Editing a minibinder against the flagellar protein FlgN

The target is FlgN from Eubacteriales, possibly one domain of it: MEALELQQALALEKRMYTLLNEAFDISKQLAEAIERGDQVAIRILLSMRREPLENLRKVRHALEEQRDALAPAQARQLAELLNGAAAVGKEEERLAEQVALNGRLLKQIVELDRILNQKLGGEKSLYHKKLDTGPSG

The starting binder has 63 residues: MSRREALERLRRFGRDFGIPPEIVERAEREFEELFERHGDDPDSVVELFLLKLFAEAELAARR

Predicted starting complex, target first:
């Protein structure tokens, strides 16, 4: 791939990193608000996540447009790098490193969001039904 | 926002981001479970799932 195309993809992946961190920071505050039962803070913090998420959509779209503008072989190379393939040469190393960094942050986001979902949806389920009310017999 | 409108928002998000149908269907089921327990604000419940859905789609593409 040409150096210019790699630089453009790197800039987009770095913007994704910034946006993911913004969303992740809000999610950490959301965890605290859920823990204290602050319903007003929960609503505000969820609303605050809208902007970084919409901007992430724009970054994803920009990456897709870049791929669509490349010849098929170059588009496949870019897609592989963005999907976490190892860099083949030094020119691709910075992009591959940024993609890996974003992947780790995405995993942290999914894990934290899973915890948030459990806390919001599971408060009643954490209070066990102590007995089998069925005819267990 | 109604429950139907919230589910449509999840589906539209899935279409716009090209998210695999299996991941969207799982998110819909999880949404309905959470909405059953905490359904006083469907907009907030939807917002909870959109970031996770985005991140899961990005991670799925990286396989």
């Amino acid at each position: 791939m040409e150096a210019l195309e790699l630089q453009q993809a790197l800039a987009l992946e770095k913007r994704m990193y910034t946006l993911l961190n913004e969303a992740f920071d809000i999610s950490k505050q959301l965890a605290e608000a859920i823990e204290r039962g602050d319903q007003v803070a929960i609503r505000i913090l969820l609303s605050m996540r809208r902007e970084p998420l919409e901007n992430l959509r724009k970054v994803r779209h920009a990456l897709e447009e870049q791929r669509d503008a490349l010849a098929p072989a170059q588009a496949r190379q870019l897609a592989e790098l963005l999907n976490g393939a190892a860099a083949v040469g030094k020119e691709e190393e910075r992009l591959a490193e940024q993609v890996a960094l974003n992947g780790r942050l995405l995993k942290q986001i999914v894990e934290l969001d899973r915890i948030l979902n459990q806390k919001l949806g599971g408060e009643k389920s954490l209070y066990h039904k102590k007995l089998d009310t069925g005819p267990s017999g | 926002m109604s429950r139907r409108e919230a589910l449509e928002r999840l589906r539209r998000f899935g279409r716009d981001f090209g998210i695999p149908p299996e991941i969207v269907e799982r998110a819909e089921r999880e949404f309905e479970e959470l909405f059953e327990r905490h359904g006083d604000d469907p907009d907030s419940v939807v917002e909870l799932f959109l970031l996770k859905l985005f991140a899961e789609a990005e991670l799925a593409a990286r396989r």

The site is a helical surface where target L46, L53, L56, L106, I109 and L116 lie among charged residues such as R49, R50, R60 and D113. The binder meets it mainly with helix 3, helped by helices 1 and 2. All structures, and all gains or losses in binding, are computed rather than measured. Below, residues belong to the binder unless assigned to the target.

Here L48→A, E56→V and L59→R are examined. L48 rests on target L46, L116 and N117, E56 on target V110, and L59 on target L106 and K107. Predicted binding is greatly diminished. No reliable pose emerges, perhaps because alanine leaves a hollow and arginine brings positive charge near target K107.

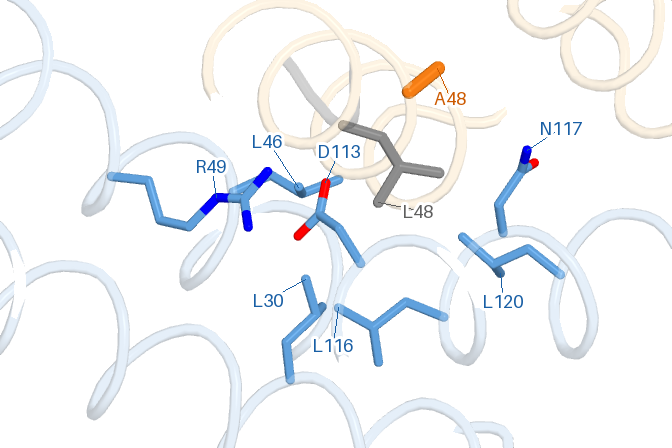
L48→A laid onto the earlier pose, with the old side chain gray, the new one orange, and target residues including L46, L116 and N117 blue. Only one of the repeated predictions is pictured each time, with dashes for its possible hydrogen bonds; the description keeps to bonds found in a majority of the models.

Next come R37→T, L48→D and E58→S. R37 grazes target G121, L48 sits as before, and E58 pairs with target R60 and touches target L106. Against the best design so far, the variant is predicted to bind far more weakly. Its placement is uncertain. Putting carboxylate among leucines while removing a salt bridge is plausibly costly.

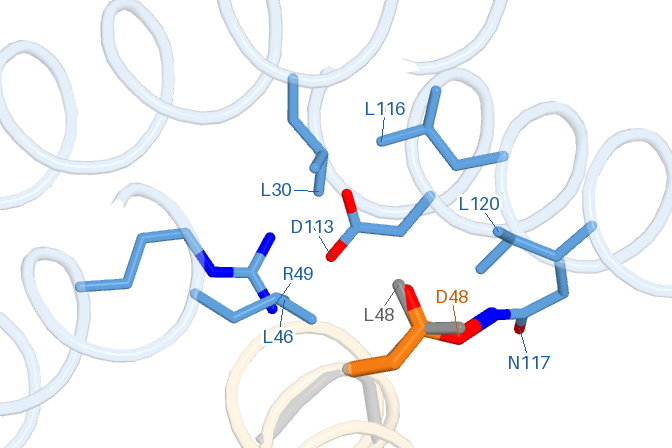
L48→D near target L46, D113 and L116.

E47→K, L59→V and A61→S alter a salt bridge to target R50, packing on target L106 and K107, and a backbone hydrogen bond to target N83, respectively. Put simply, the modelled binder sticks about as tightly as before, and the edits are not kept. K47 trades the bridge for a hydrogen bond to target S47, V59 keeps leucine's partners, and S61 only brushes target N83. New packing between A55 and target I109 may offset the losses.

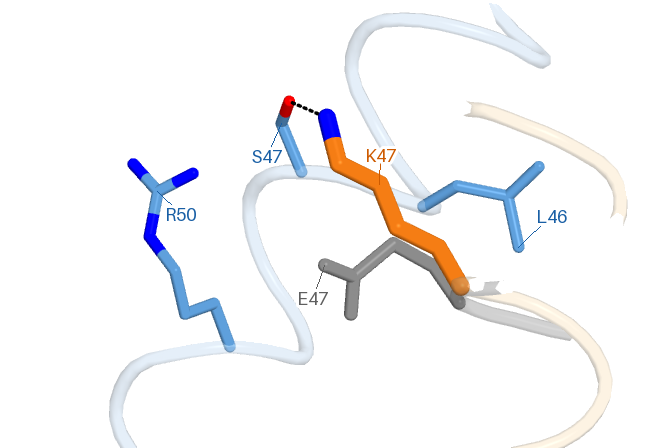
E47→K near target L46, S47 and R50.

R37→L, L51→F and R62→Q are tested together. R37 skims target G121, and L51 nestles against target A23, R49 and I109. R62 pairs with target E13 and also contacts target N83 and V99. Computed binding is diminished. L37 settles on target G121 and F51 adds target L53, but Q62 retains only target N83. Backbone hydrogen bonds from E47 and L48 to target R49 vanish, suggesting that the larger ring displaces helix 3.

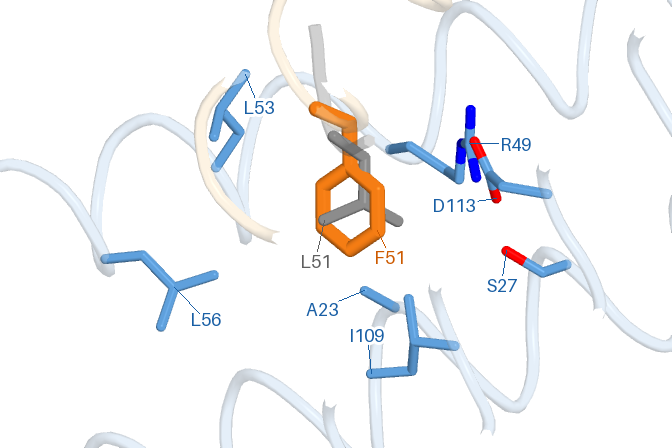
L51→F near target A23, R49, L53 and I109.

In D16→Q, L34→W and E47→N, the old residues graze target R57, lean on target L120, and engage target L46, R49 and R50, respectively. This variant is expected to bind more weakly than the best design so far. Q16 has no lasting contact, W34 keeps target L120, and N47 hardly reaches its partners. Since lysine was tolerated at 47, lost reach may matter more than lost charge.

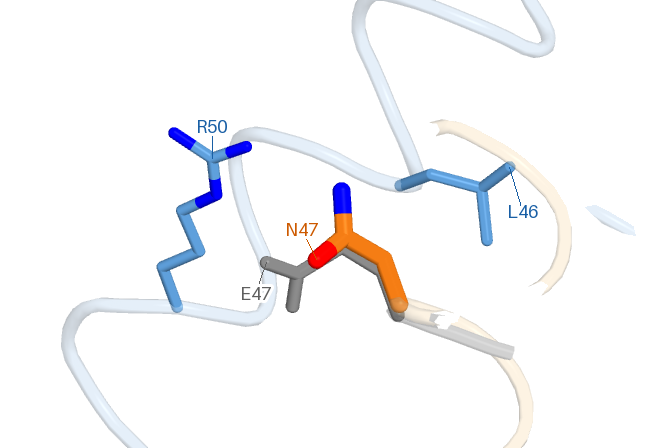
E47→N near target L46 and R50.

F17→Y, E56→D and L59→R follow. F17 lies on target R57 and R60, E56 on target V110, and L59 on target L106 and K107. In short, the binder is predicted to stick less tightly. R59 keeps its partners and adds target V110, but Y17 and the shorter D56 make only glancing contacts, which may explain the decline.

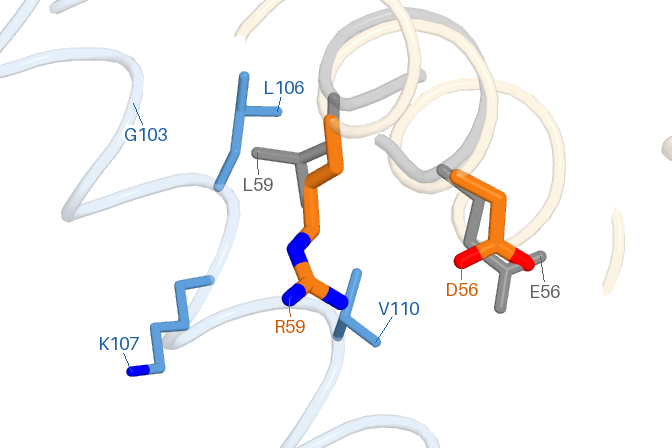
L59→R and E56→D near target L106, K107 and V110.

Here L34→F, F54→E and R62→H are examined. L34 touches target L120, F54 covers target L53 and L56, and R62 bridges to target E13. Modelled binding falls sharply. No dependable pose is found. A charge on the leucine patch is a likely cause, though histidine may also fail to replace arginine.

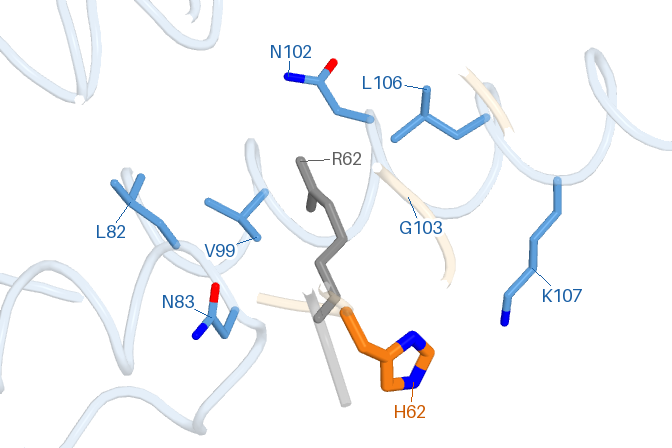
R62→H laid onto the earlier pose near target N83, V99 and L106.

D40→E and V45→I change residues without lasting target contacts, while F54→Y changes the ring on target L53 and L56. The variant is predicted to bind more tightly and becomes the best design so far, carrying all three edits forward. Y54 keeps both leucines, E40 brushes target Q39, and I45 still has no stable partner. These contacts do not explain the gain.

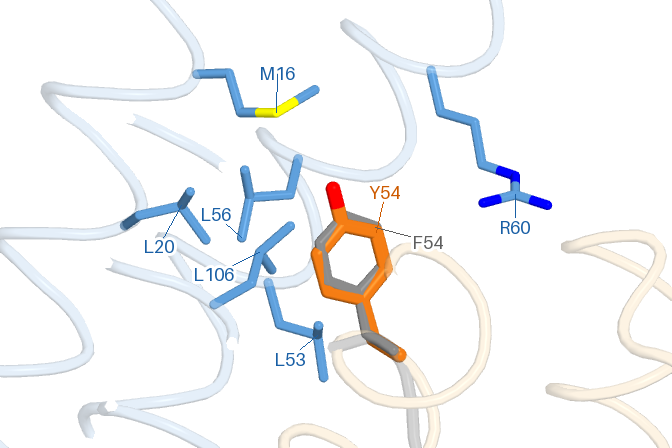
F54→Y near target L53, L56 and R60.

F49→Y, L59→Q and R63→Y replace residues that rest on target N117, rest on target L106 and K107, and graze target N83, respectively. Put simply, the computed binder sticks much less tightly. Y63 finds target L63, E64, A79 and L82, but Y49 loses contact and Q59 scarcely touches its partners. F13 also leaves target L53 and L48 leaves target L116, so the new patch may come at the expense of the central fit.

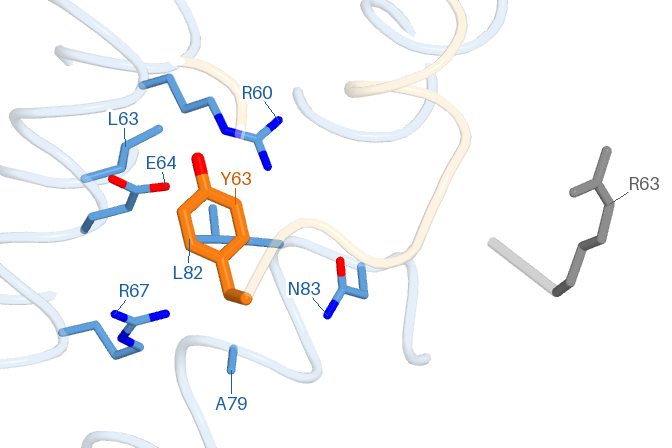
R63→Y, with the old binder laid onto the new pose, near target L63, A79 and L82.

Next are E47→N, L48→I and Y54→L. E47 pairs with target R50, L48 contacts target L46, L116 and N117, and Y54 covers target L53 and L56. Predicted binding is greatly reduced. N47 keeps only its backbone bond to target R49, I48 shifts to target L120, and L54 exchanges target L53 for target R60. E58 now approaches the like-charged target E13, suggesting that the helix has slipped.

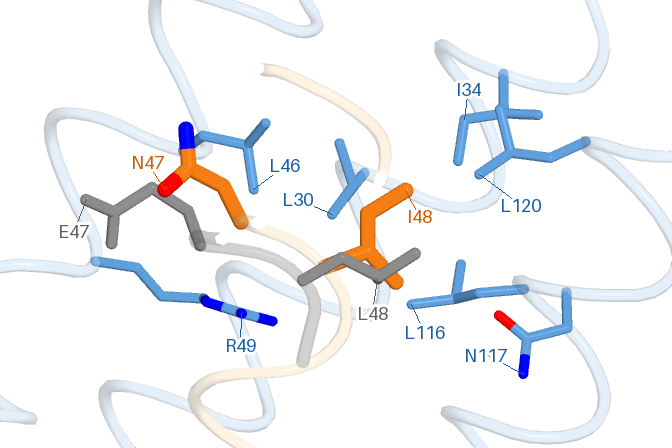
L48→I and E47→N near target L46, R49, L116 and L120.

L34→Y, L48→V and F49→M come together. L34 now only skims target N117 and G121, L48 lies on target L46, L116 and N117, and F49 on target N117. Against the best design so far, the variant is expected to bind more tightly, and all three edits are carried forward. V48 gives up target L46 but adds target D113 and L120. Y34 takes up target N117 as M49 withdraws. Compact valine may seat the helix better, although its contribution is not isolated.

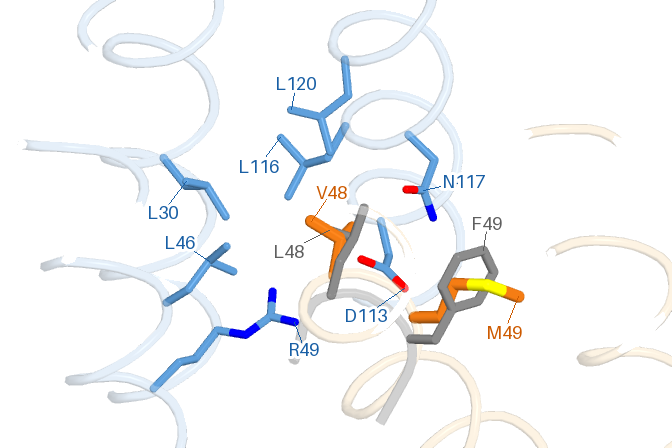
L48→V and F49→M near target D113, L116, N117 and L120.

D41→H, K52→L and A61→K are tried next. D41 currently lacks a stable partner, K52 lies on target V110 and D113, and A61 bonds through its backbone to target N83. In short, the modelled binder sticks less tightly. H41 finds no partner, L52 exchanges target D113 for target R114, and K61 approaches target R60. Removing a positive charge near an acid and adding one near arginine could both hurt.

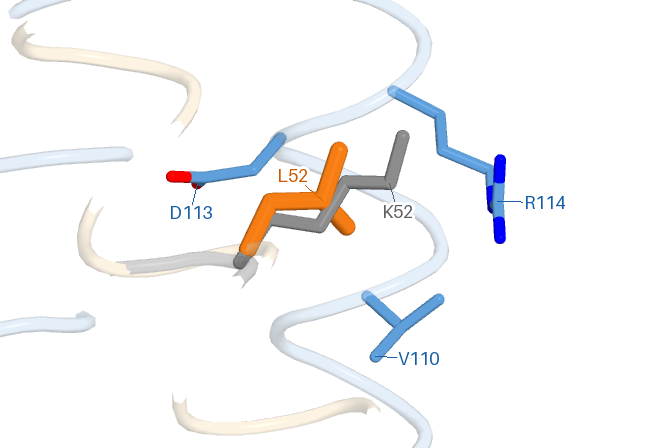
K52→L near target V110, D113 and R114.

Here F17→N, K52→L and A55→L are examined. F17 covers target L53 and R57, K52 contacts target V110 and D113, and A55 grazes target L106, I109 and V110. Computed binding is much diminished. N17 hydrogen-bonds to target R57 but loses the ring's packing, and L52 again leaves target D113. L55 reaches target L106 and I109, yet V48 leaves target L116 and L51 leaves target A23, as if the extra bulk props the helix away.

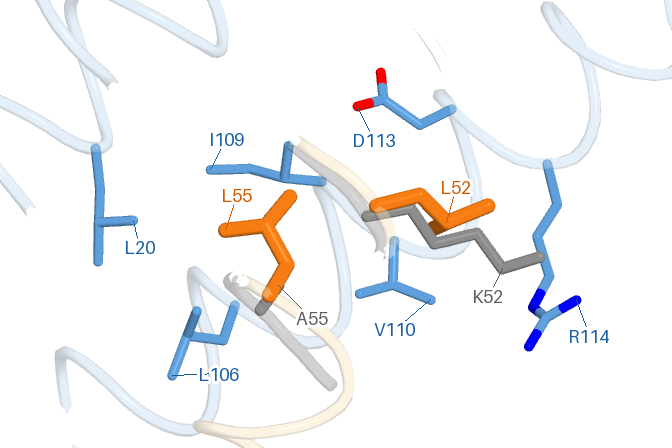
K52→L and A55→L near target L106, I109, V110 and D113.

D16→E accompanies K52→L and A61→K. D16 skims target R57, K52 meets target V110 and D113, and A61 meets target N83. The variant is predicted to bind more weakly than the best design so far. E16 changes little, and K61 again nears target R60. L52 still touches target D113 this time, so lysine's charge or backbone hydrogen bond may matter more than touch alone, though the repeated K61 could be responsible.

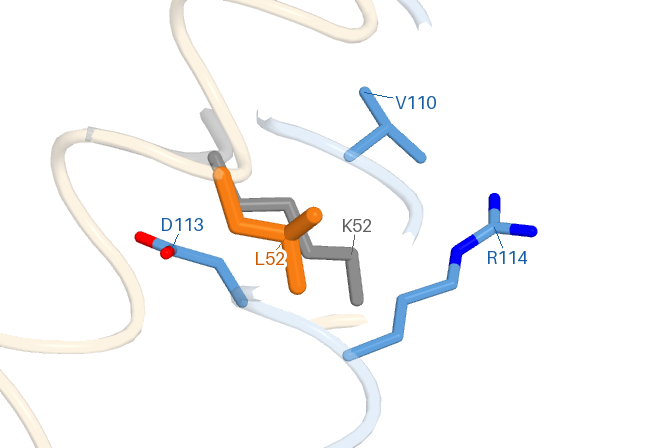
K52→L near target V110, D113 and R114.

F17→W, I19→Q and R62→L follow. F17 covers target L53 and R57, I19 has no lasting contact, and R62 engages target E13, N83, V99 and L106. Put simply, the binder is expected to stick less tightly. W17 keeps its partners and adds target E54, while Q19 brushes target R60. L62 retains only target N83, making the lost salt bridge and hydrogen bond likely causes.

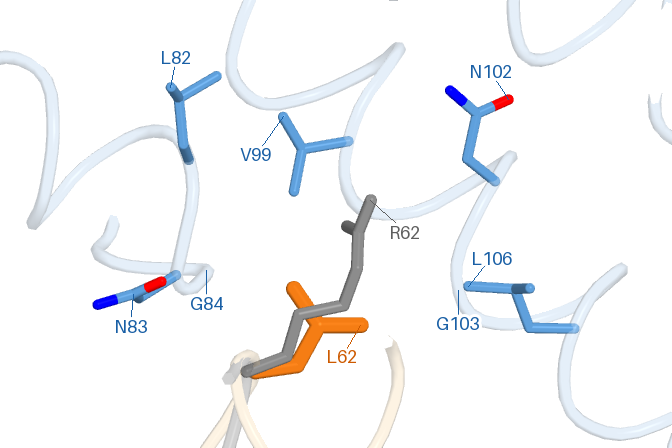
R62→L near target N83, V99 and L106.

Here H38→T, I45→L and R62→N are examined. H38 hydrogen-bonds to the backbone of target G121, I45 grazes target N117 and L120, and R62 pairs with target E13. Predicted binding is essentially unaffected, and the edits are not kept. T38 retains packing without the bond, L45 settles on target L120, and N62 makes little contact. R63 takes over the bridge to target E13, which may be why losing R62 is tolerated here.

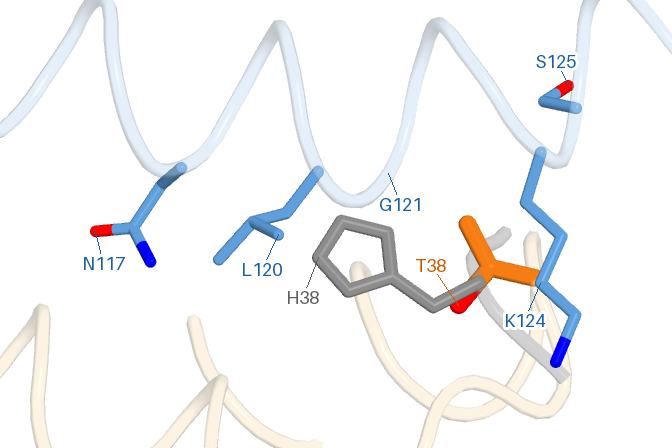
H38→T near target L120, G121 and S125.

In D16→E, L51→N and A55→S, the old residues skim target R57, nestle against target A23, R49 and I109, and graze target L106, I109 and V110, respectively. Against the best design so far, the variant is computed to bind far more weakly. No trustworthy pose results, probably because polar groups now face a largely hydrophobic surface.

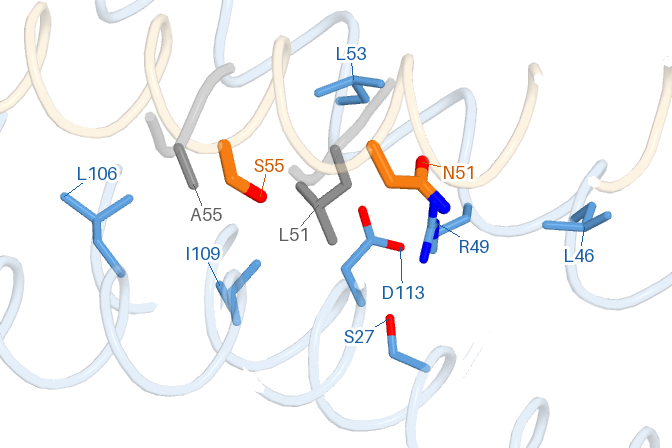
L51→N and A55→S laid onto the earlier pose near target R49, L106 and I109.

The best design overall carries L34→Y, D40→E, V45→I, L48→V, F49→M and F54→Y. It has a confidently modelled interface and is predicted to bind far better than the start: MSRREALERLRRFGRDFGIPPEIVERAEREFEEYFERHGEDPDSIVEVMLLKLYAEAELAARR

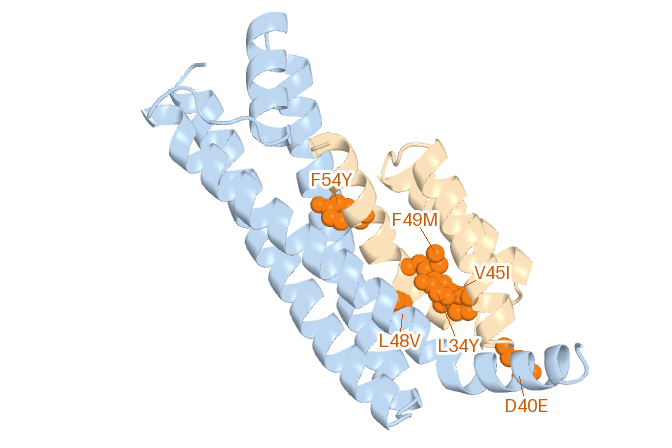
The whole final complex, with the target pale blue, the binder pale orange, and side chains that differ from the start as orange spheres.

Because edits came in groups, single-position preferences remain inferences. The predictions favor a snug hydrophobic face on helix 3: valine at 48 against target L116 and L120, leucine at 51 against target A23 and I109, an aromatic ring at 54 over target L53 and L56, small alanine at 55, and leucine or valine at 59 on target L106. From the other helices, they favor a hydrophobic ring at 17 over target L53 and R57, and Y34 on target N117.

Around this core, they favor a long side chain at 47, K52 beside target D113, E58 paired with target R60, and an arginine at 62 or 63 reaching target E13. They disfavor polar or charged residues at 48, 51 and 54, extra bulk at 51 and 55, and lysine at 61 near target R60.